# Case Study: A 64-Residue Minibinder for a C_GCAxxG_C_C Family Protein

The target is a C_GCAxxG_C_C family protein from a Spirochaetaceae bacterium.

Target sequence: MNQNSLRSQTLSQIVEGRINKQRDLNCAETILYAANIAYNLELPHPALKLAAGFGGGMGVDSACGVLTGASMVFSAMFVKERGHESDRVKELNREYFERMRHILGHIDCAPIKERWRDETDGCLPVMVEAARVLEEIIDRELPQ

Starting binder sequence: SLEEELRRREEEIRAEYARRLEKRFKKNPELNSEEQRERARRIYGGMMEGALAQLRAAFAELAA

Predicted structure:
């Protein structure tokens, strides 16, 4: 048996495997759904579907769905009760946002799509890199 | 054979992703810094590996 058939997939591998196409997901849903699987978060469907509203820069070409999807992942993993309990999630969001802005050159959906979109795989390049950076941050934050 | 067909399709996928990467470099010259080139190679390499994994899984089902 090969290694891929027996191993848990990382966040990056799940996105590289095109979960977005398999399940017909927008960018925010892709990030949240992939993290749910990769980190075994066991989020119920009512929680997962909340990502749906953030695709397409929330319908107005605002912040890219990979960023807003990542914010939802940080909330799911690192918030116990509410956002004001600490600065942790805000600081994780800020770090992720700053790194992704550096990498992509933009934060808004339209200019990111113009620069990064693949003619065949669409926004997959953006989602793959977003997953890799998110994975790096999460793995740093999880207990040993 | 299934093995020969799998190898042929793997080579097609590898060639396709190499072509897309080169097209990306031509479309966005500002992405040609060494840092950005390495990032693009990593991204497209991952996309390629995902496509290869799907292909291999499909052939494994045919062989079973």
């Amino acid at each position: 048996m090969n290694q891929n058939s027996l191993r848990s997939q990382t966040l990056s591998q799940i996105v590289e495997g095109r979960i977005n196409k398999q399940r017909d997901l927008n960018c925010a849903e892709t990030i949240l759904y992939a993290a749910n699987i990769a980190y075994n978060l066991e989020l119920p469907h009512p929680a997962l579907k909340l990502a749906a509203g953030f695709g397409g820069g929330m319908g107005v070409d605002s912040a890219c769905g990979v960023l807003t999807g990542a914010s939802m992942v940080f909330s799911a993993m690192f918030v116990k009760e509410r956002g004001h309990e600490s600065d942790r999630v805000k600081e994780l969001n800020r770090e992720y946002f700053e790194r992704m802005r550096h990498i992509l050159g933009h934060i808004d959906c339209a200019p990111i799509k113009e620069r990064w979109r693949d003619e065949t795989d669409g926004c997959l390049p953006v989602m793959v890199e977003a997953a890799r950076v998110l994975e790096e941050i999460i793995d740093r934050e999880l207990p040993q | 054979s299934l093995e020969e067909e799998l190898r042929r399709r793997e080579e097609e996928i590898r060639a396709e992703y190499a072509r897309r990467l080169e097209k990306r470099f031509k479309k966005n010259p500002e992405l040609n810094s060494e840092e950005q080139r390495e990032r693009a190679r990593r991204i497209y390499g991952g996309m390629m590996e995902g496509a290869l994994a799907q292909l291999r899984a499909a052939f494994a089902e045919l062989a079973a």

Every structure and every binding outcome below was calculated, not measured, so whether any of these proteins really binds is unknown.

## E35D + G50S

Both swaps fell in the binder's second helix. Glu35 made only slight contact with the target's His102, and Gly50 sat lightly against Glu16 and Arg18. The candidate's affinity for the target was predicted to be maintained, and the starting design was kept. Asp35 no longer reached the target, while Ser50 hydrogen-bonded to the backbone of target Glu16. The serine hydroxyl made that bond possible, but it probably added little overall.

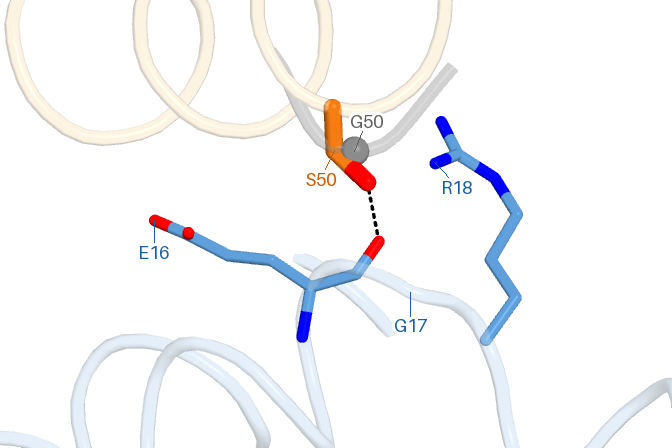
Close-up of G50S, with the old side chain in gray, the new one in orange, and target residues Glu16, Gly17 and Arg18 in blue. In every panel, a dashed line is a polar contact in that particular model; some don't hold up in repeat predictions, and the text doesn't count them.

## R20K + A51K

Arg20, in the first helix, formed salt bridges with target Asp118 and Asp121 and lay against Thr120. Ala51, in the second, only grazed Arg18. With both swaps made, binding to the target was predicted to be better, and this became the best design so far. Lys20 kept both salt bridges and added a hydrogen bond to Thr120; Lys51 made only light contact with Glu16 and Arg18. Lysine probably suited position 20 because it kept the positive charge facing two acids, though the two swaps were not separated.

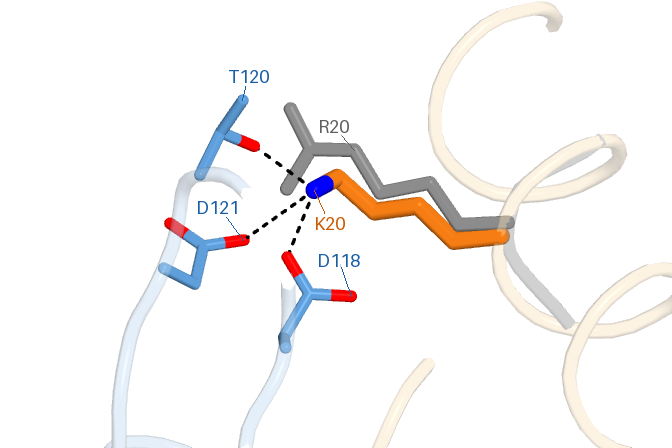
Close-up of R20K beside target residues Asp118, Thr120 and Asp121.

## R24H + E30D

Arg24, in the first helix, lay against target Trp116. Glu30, in the loop between the helices, was only loosely near Arg115. Following these swaps, the target was expected to be bound better than by the best design so far, and the candidate took its place. His24 still covered Trp116, now with an aromatic ring, and Asp30 formed a salt bridge with Arg115. Nearby, Lys27 gained contact with Arg115 and a hydrogen bond to the backbone of Arg117. The new acid-base pair may have helped, but the gain belongs to the pair of swaps.

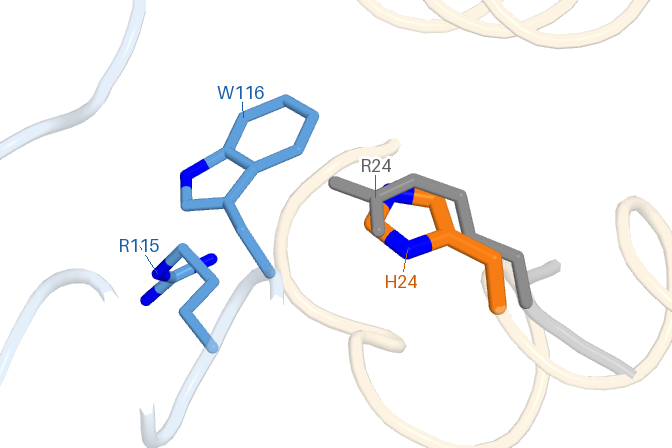
Close-up of R24H beside target residues Arg115 and Trp116.

## N28L + I43V

Asn28, in the loop, hydrogen-bonded to both the backbone and the side chain of target Arg115. Ile43, in the second helix, rested on Trp116, Pro125 and Glu129. As for N28L + I43V on this binder, it was predicted to bind the target more loosely, and the swaps were dropped. Leu28 touched Arg115 without hydrogen bonds, and the Asp30 salt bridge with Arg115 disappeared. Val43 shifted from Trp116 to Val128. Leucine's inability to replace the amide's hydrogen bonds is a likely contributor.

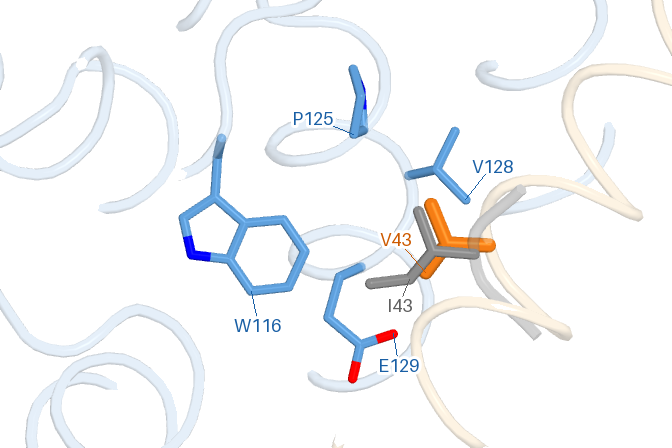
Close-up of I43V beside target residues Trp116, Pro125, Val128 and Glu129.

## K20Q + E35Q

Lys20 held its salt bridges to target Asp118 and Asp121 and its hydrogen bond to Thr120; Glu35 just reached His102. The swaps yielded a candidate that, compared with the best design so far, was predicted to grip the target less firmly, so it was not carried forward. Gln20 kept only faint contact with the same three residues, and Gln35 made none. Glutamine is polar but uncharged, so it probably could not make up for the lost attraction to the two aspartates.

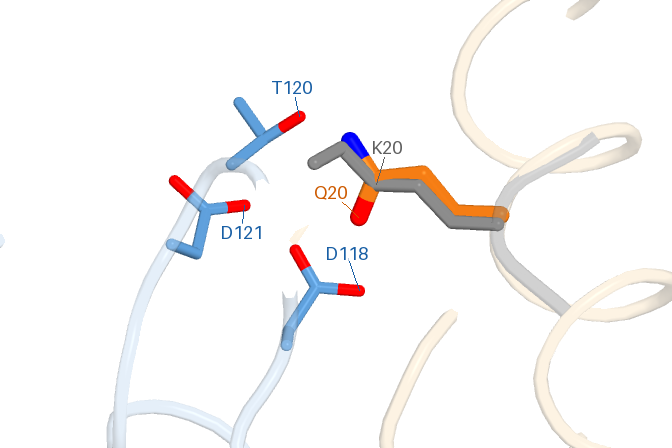
Close-up of K20Q beside target residues Asp118, Thr120 and Asp121.

## K20S + K51D

This pair again replaced Lys20, with its two salt bridges, along with Lys51, which lightly touched target Arg18. The candidate's affinity was predicted to decrease greatly, and the best design so far stood. Ser20 was left with a slight touch on Asp118, while Asp51 gained a salt bridge with Arg18. That new bridge evidently did not compensate; serine is short and uncharged, so the loss at position 20 probably mattered.

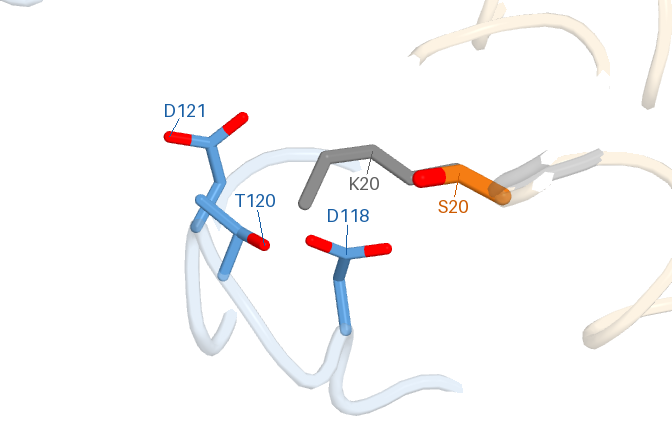
Close-up of K20S beside target residues Asp118, Thr120 and Asp121.

## E16P + E35L + Y44L

Glu16 lay near target Thr120, Glu35 near His102, and Tyr44 near Asp118 and Pro125, all in light contact. If these three swaps were made, binding was predicted to be much poorer, and they were set aside. The model did not place this candidate reliably on the target, so no new contacts can be read. Proline fits poorly inside a helix, which may have disturbed the first helix, but the three effects cannot be separated.

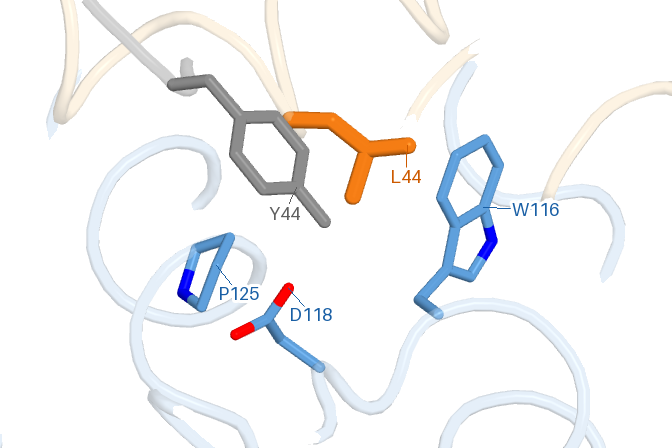
Close-up of Y44L beside target residues Trp116, Asp118 and Pro125.

## Y17F + N28H

Tyr17, in the first helix, hydrogen-bonded to target Arg18 and Asp121, and Asn28 to the backbone and side chain of Arg115. Following the swaps, the target was expected to be bound worse than by the best design so far, which was retained. Phe17 had only slight contact with its former partners. His28 kept the bond to the Arg115 backbone and touched the side chain without hydrogen-bonding to it. Fewer polar contacts may have contributed, but neither swap was tested alone.

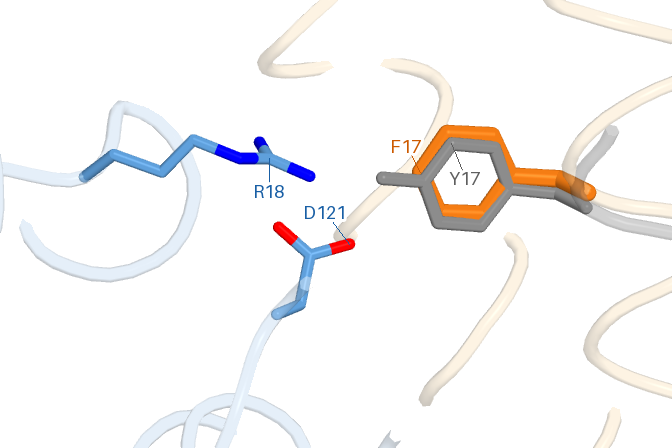
Close-up of Y17F beside target residues Arg18 and Asp121.

## K20H + M47L

Lys20 bridged to target Asp118 and Asp121. Met47, in the second helix, covered Asp121, Leu124 and Pro125, and its backbone hydrogen-bonded to Arg18. As for K20H + M47L, the candidate was predicted to bind the target more loosely and was not adopted. His20 touched only Thr120. Leu47 kept the backbone bond and rested on Leu124, Pro125 and Val128. Since the leucine stayed well buried, the lost salt bridges at position 20 are the likelier cause.

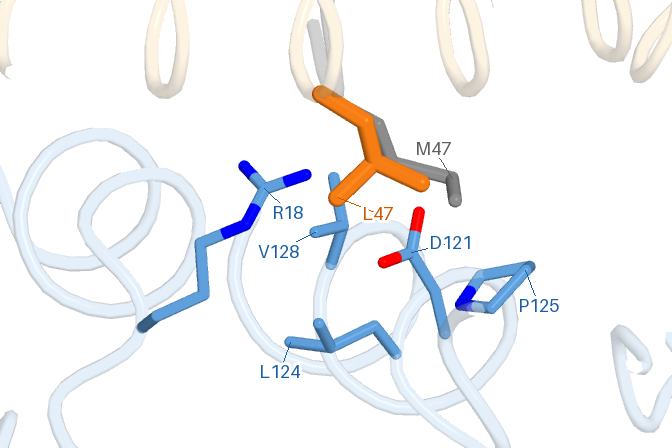
Close-up of M47L beside target residues Arg18, Asp121, Leu124, Pro125 and Val128.

## R42Q + K51D

Arg42, in the second helix, formed a salt bridge with target Glu129 and lay along Arg132, despite the like charge. Lys51 lightly touched Arg18. The swaps yielded a candidate predicted to grip the target far less firmly, and the best design so far was unchanged. Gln42 only brushed Arg132; Asp51 paired with Arg18. Losing the positive charge near Glu129 may explain part of the drop, though Asp51 may share the blame.

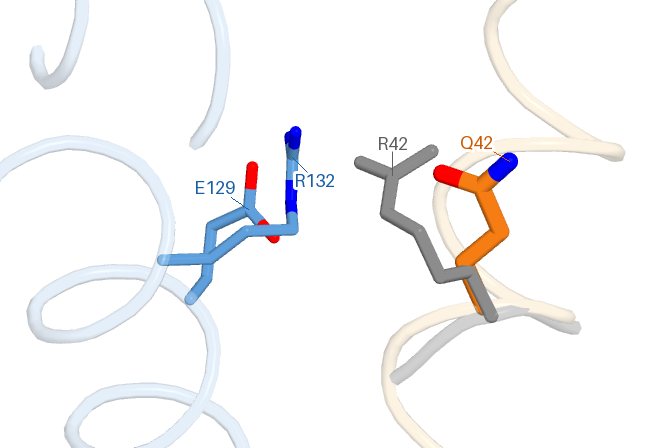
Close-up of R42Q beside target residues Glu129 and Arg132.

## Y17R + Q36G + Q54N

Tyr17 hydrogen-bonded to target Arg18 and Asp121, Gln36 made no lasting contact, and Gln54 hydrogen-bonded to the backbone of Gly17. The candidate's affinity was predicted to increase, and it became the best design so far. Arg17 and Gly36 had no lasting contact, while Asn54 kept the bond to Gly17. Leu31 now covered Trp116, and Tyr44 covered Pro125. The direct contacts do not explain the gain, but they suggest that the tyrosine's hydrogen bonds were dispensable here.

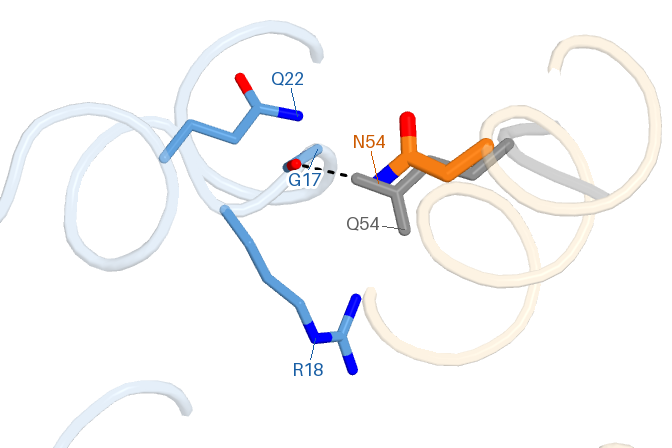
Close-up of Q54N beside target residues Gly17, Arg18 and Gln22.

## E16G + R42K

Glu16 lightly touched target Thr120, and Arg42 paired with Glu129 while lying along Arg132. With these swaps made, binding was predicted to be comparable, and the best design so far was kept. Gly16 lost its contact. Lys42 still lay along Arg132 but no longer formed the salt bridge with Glu129. Keeping a positive charge in this area may have been enough to preserve binding.

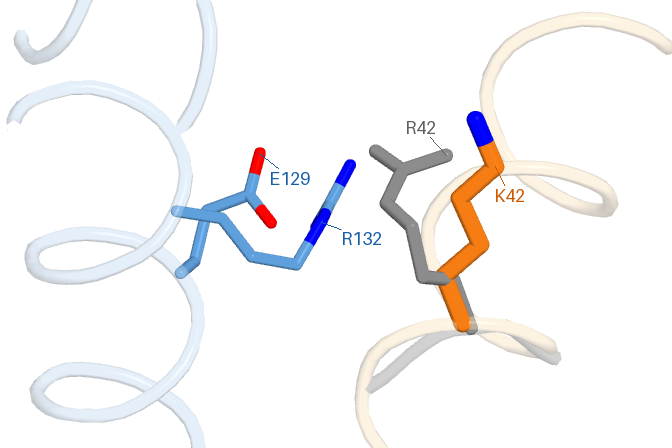
Close-up of R42K beside target residues Glu129 and Arg132.

## R42N + G46N

Arg42 again held target Glu129 and Arg132, and Gly46, one turn along the helix, just touched Glu16. Following the swaps, the target was expected to be bound far worse than by the best design so far, so they were rejected. Asn42 reached nothing, and Arg39 also lost its salt bridge with Glu129. Asn46 settled against Glu16. Asparagine is shorter than arginine and uncharged, which probably weakened the hold on Glu129.

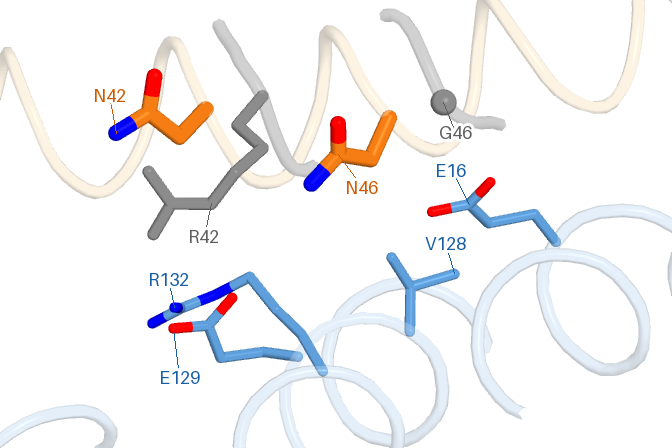
Close-up of R42N and G46N beside target residues Glu16, Val128, Glu129 and Arg132.

## D30E + M47Y

Asp30 formed a salt bridge with target Arg115. Met47 covered Asp121, Leu124 and Pro125, with its backbone bonded to Arg18. As for D30E + M47Y, the candidate was predicted to bind the target much more loosely and was discarded. Its placement was too uncertain to reveal new contacts. Glu30 kept the negative charge, so the bulkier, more polar tyrosine is a reasonable suspect, but not a proven one.

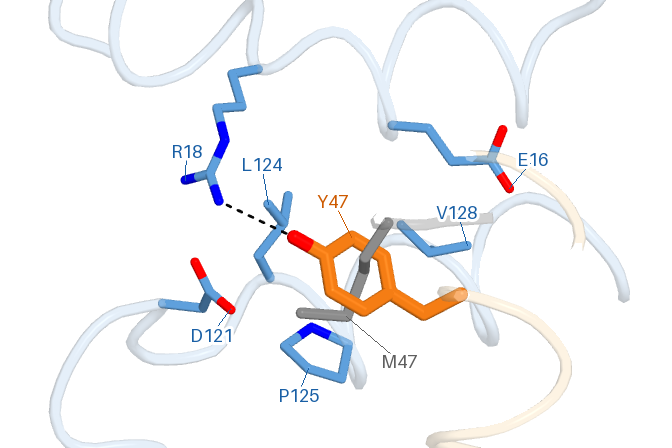
Close-up of M47Y beside target residues Glu16, Arg18, Asp121, Leu124, Pro125 and Val128.

## K27L + N28Q + R42K

Lys27, in the first helix, hydrogen-bonded to the backbone of target Glu114 and lay against Arg115. Asn28 hydrogen-bonded to Arg115, and Arg42 paired with Glu129. The swaps yielded a candidate predicted to grip the target far less firmly, and the best design so far remained. No dependable arrangement on the target emerged. Leucine cannot replace lysine's hydrogen bond, which may have contributed, but the contributions remain entangled.

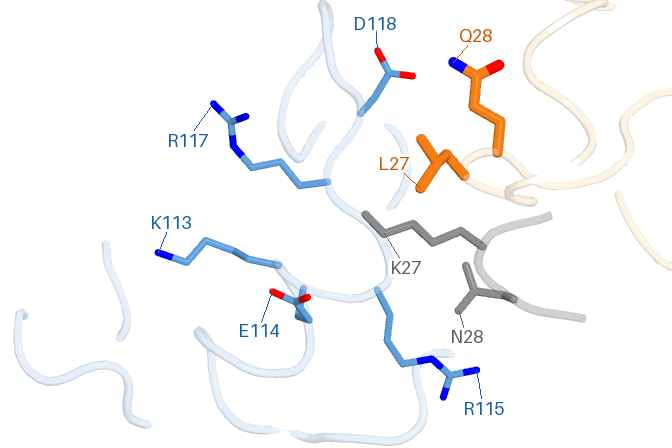
K27L and N28Q, with the variant laid onto the earlier design's pose, beside target residues Lys113, Glu114, Arg115, Arg117 and Asp118.

## K20Y + N28W + K51Y

Lys20 bridged to target Asp118 and Asp121, Asn28 hydrogen-bonded to Arg115, and Lys51 lay against Arg18. The candidate's affinity was predicted to fall greatly, and it was not carried forward. The model again gave no trustworthy placement. Three large aromatic groups replaced smaller or charged side chains, so crowding and the lost charge at position 20 are both plausible causes.

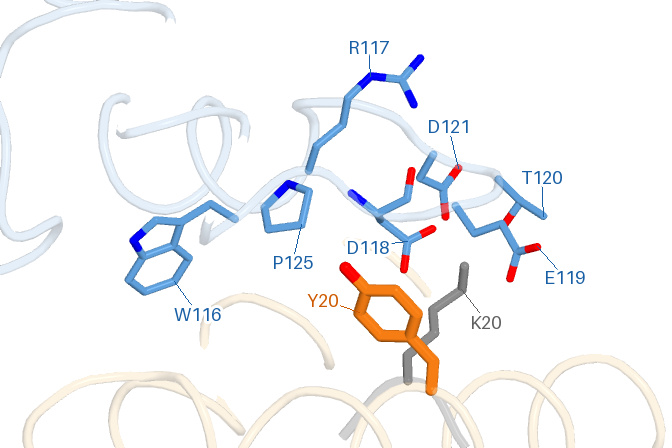
K20Y, with the variant laid onto the earlier design's pose, beside target residues Trp116, Arg117, Asp118, Glu119, Thr120, Asp121 and Pro125.

## K27R + N28H + M48R

Lys27 hydrogen-bonded to the backbone of target Glu114, Asn28 to the backbone and side chain of Arg115, and Met48 touched nothing. With these swaps made, binding was predicted to be much poorer, and the best design so far was left unchanged. Arg27 bonded to the backbone of Arg117 instead, His28 lost the bond to the Arg115 side chain, and Arg48 found no partner. Lys20 also lost its salt bridge with Asp121. These modest changes do not fully explain so large a drop.

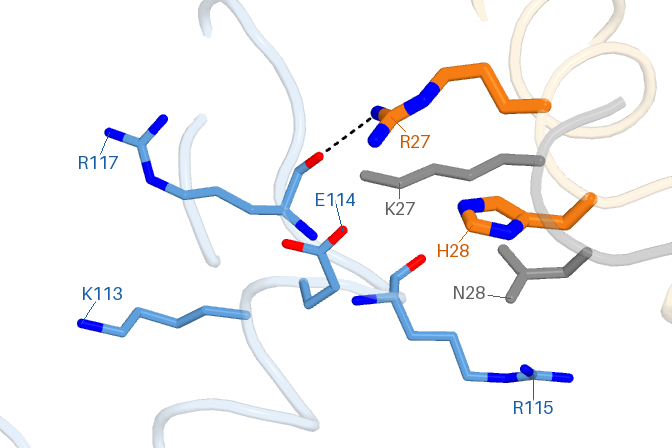
Close-up of K27R and N28H beside target residues Lys113, Glu114, Arg115 and Arg117.

## The Overall Best Design

The best design overall was the one created by Y17R + Q36G + Q54N, which also carried R20K, A51K, R24H and E30D. It was predicted to bind far better than the starting binder.

Final binder sequence: SLEEELRRREEEIRAERARKLEKHFKKNPDLNSEEGRERARRIYGGMMEGKLANLRAAFAELAA

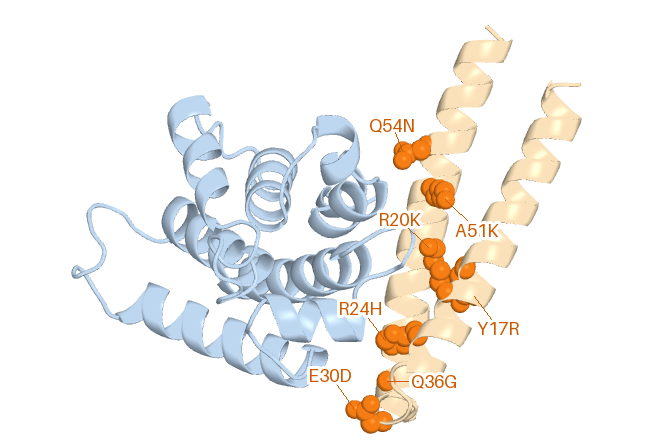
The whole final complex, with the target in pale blue, the binder in pale orange, and the side chains that differ from the start as orange spheres.

## What This Target Wants from a Binder

The predictions favor a positive charge at binder position 20, facing target Asp118 and Asp121. Lysine served best; glutamine, serine, histidine and tyrosine all appeared in weaker candidates, though always with other swaps. Position 42, near Glu129, likewise favors a positive charge: lysine held level in one pairing, whereas glutamine and asparagine accompanied large losses.

Around target Arg115, the predictions favor asparagine at position 28, where leucine, histidine, glutamine and tryptophan all came with losses. They also favor lysine at 27 and an acid at 30, with aspartate present in the best design. Histidine at 24 suits Trp116, although its own contribution was never isolated.

In the second helix, Ile43 and Met47 supply greasy contact with Pro125 and its neighbors. Valine at 43 and leucine at 47 kept much of that contact, so their weaker results may stem from their companion swaps. At 54, either glutamine or asparagine can reach the backbone of Gly17.

The main things to avoid are losing positive charge at 20 or 42 and, more tentatively, placing bulky aromatics at 20, 28, 47 or 51 or proline at 16. An acid at 51 also deserves caution: it paired with Arg18 twice, yet both candidates were predicted to be far weaker. A new contact is not, by itself, evidence of a better binder.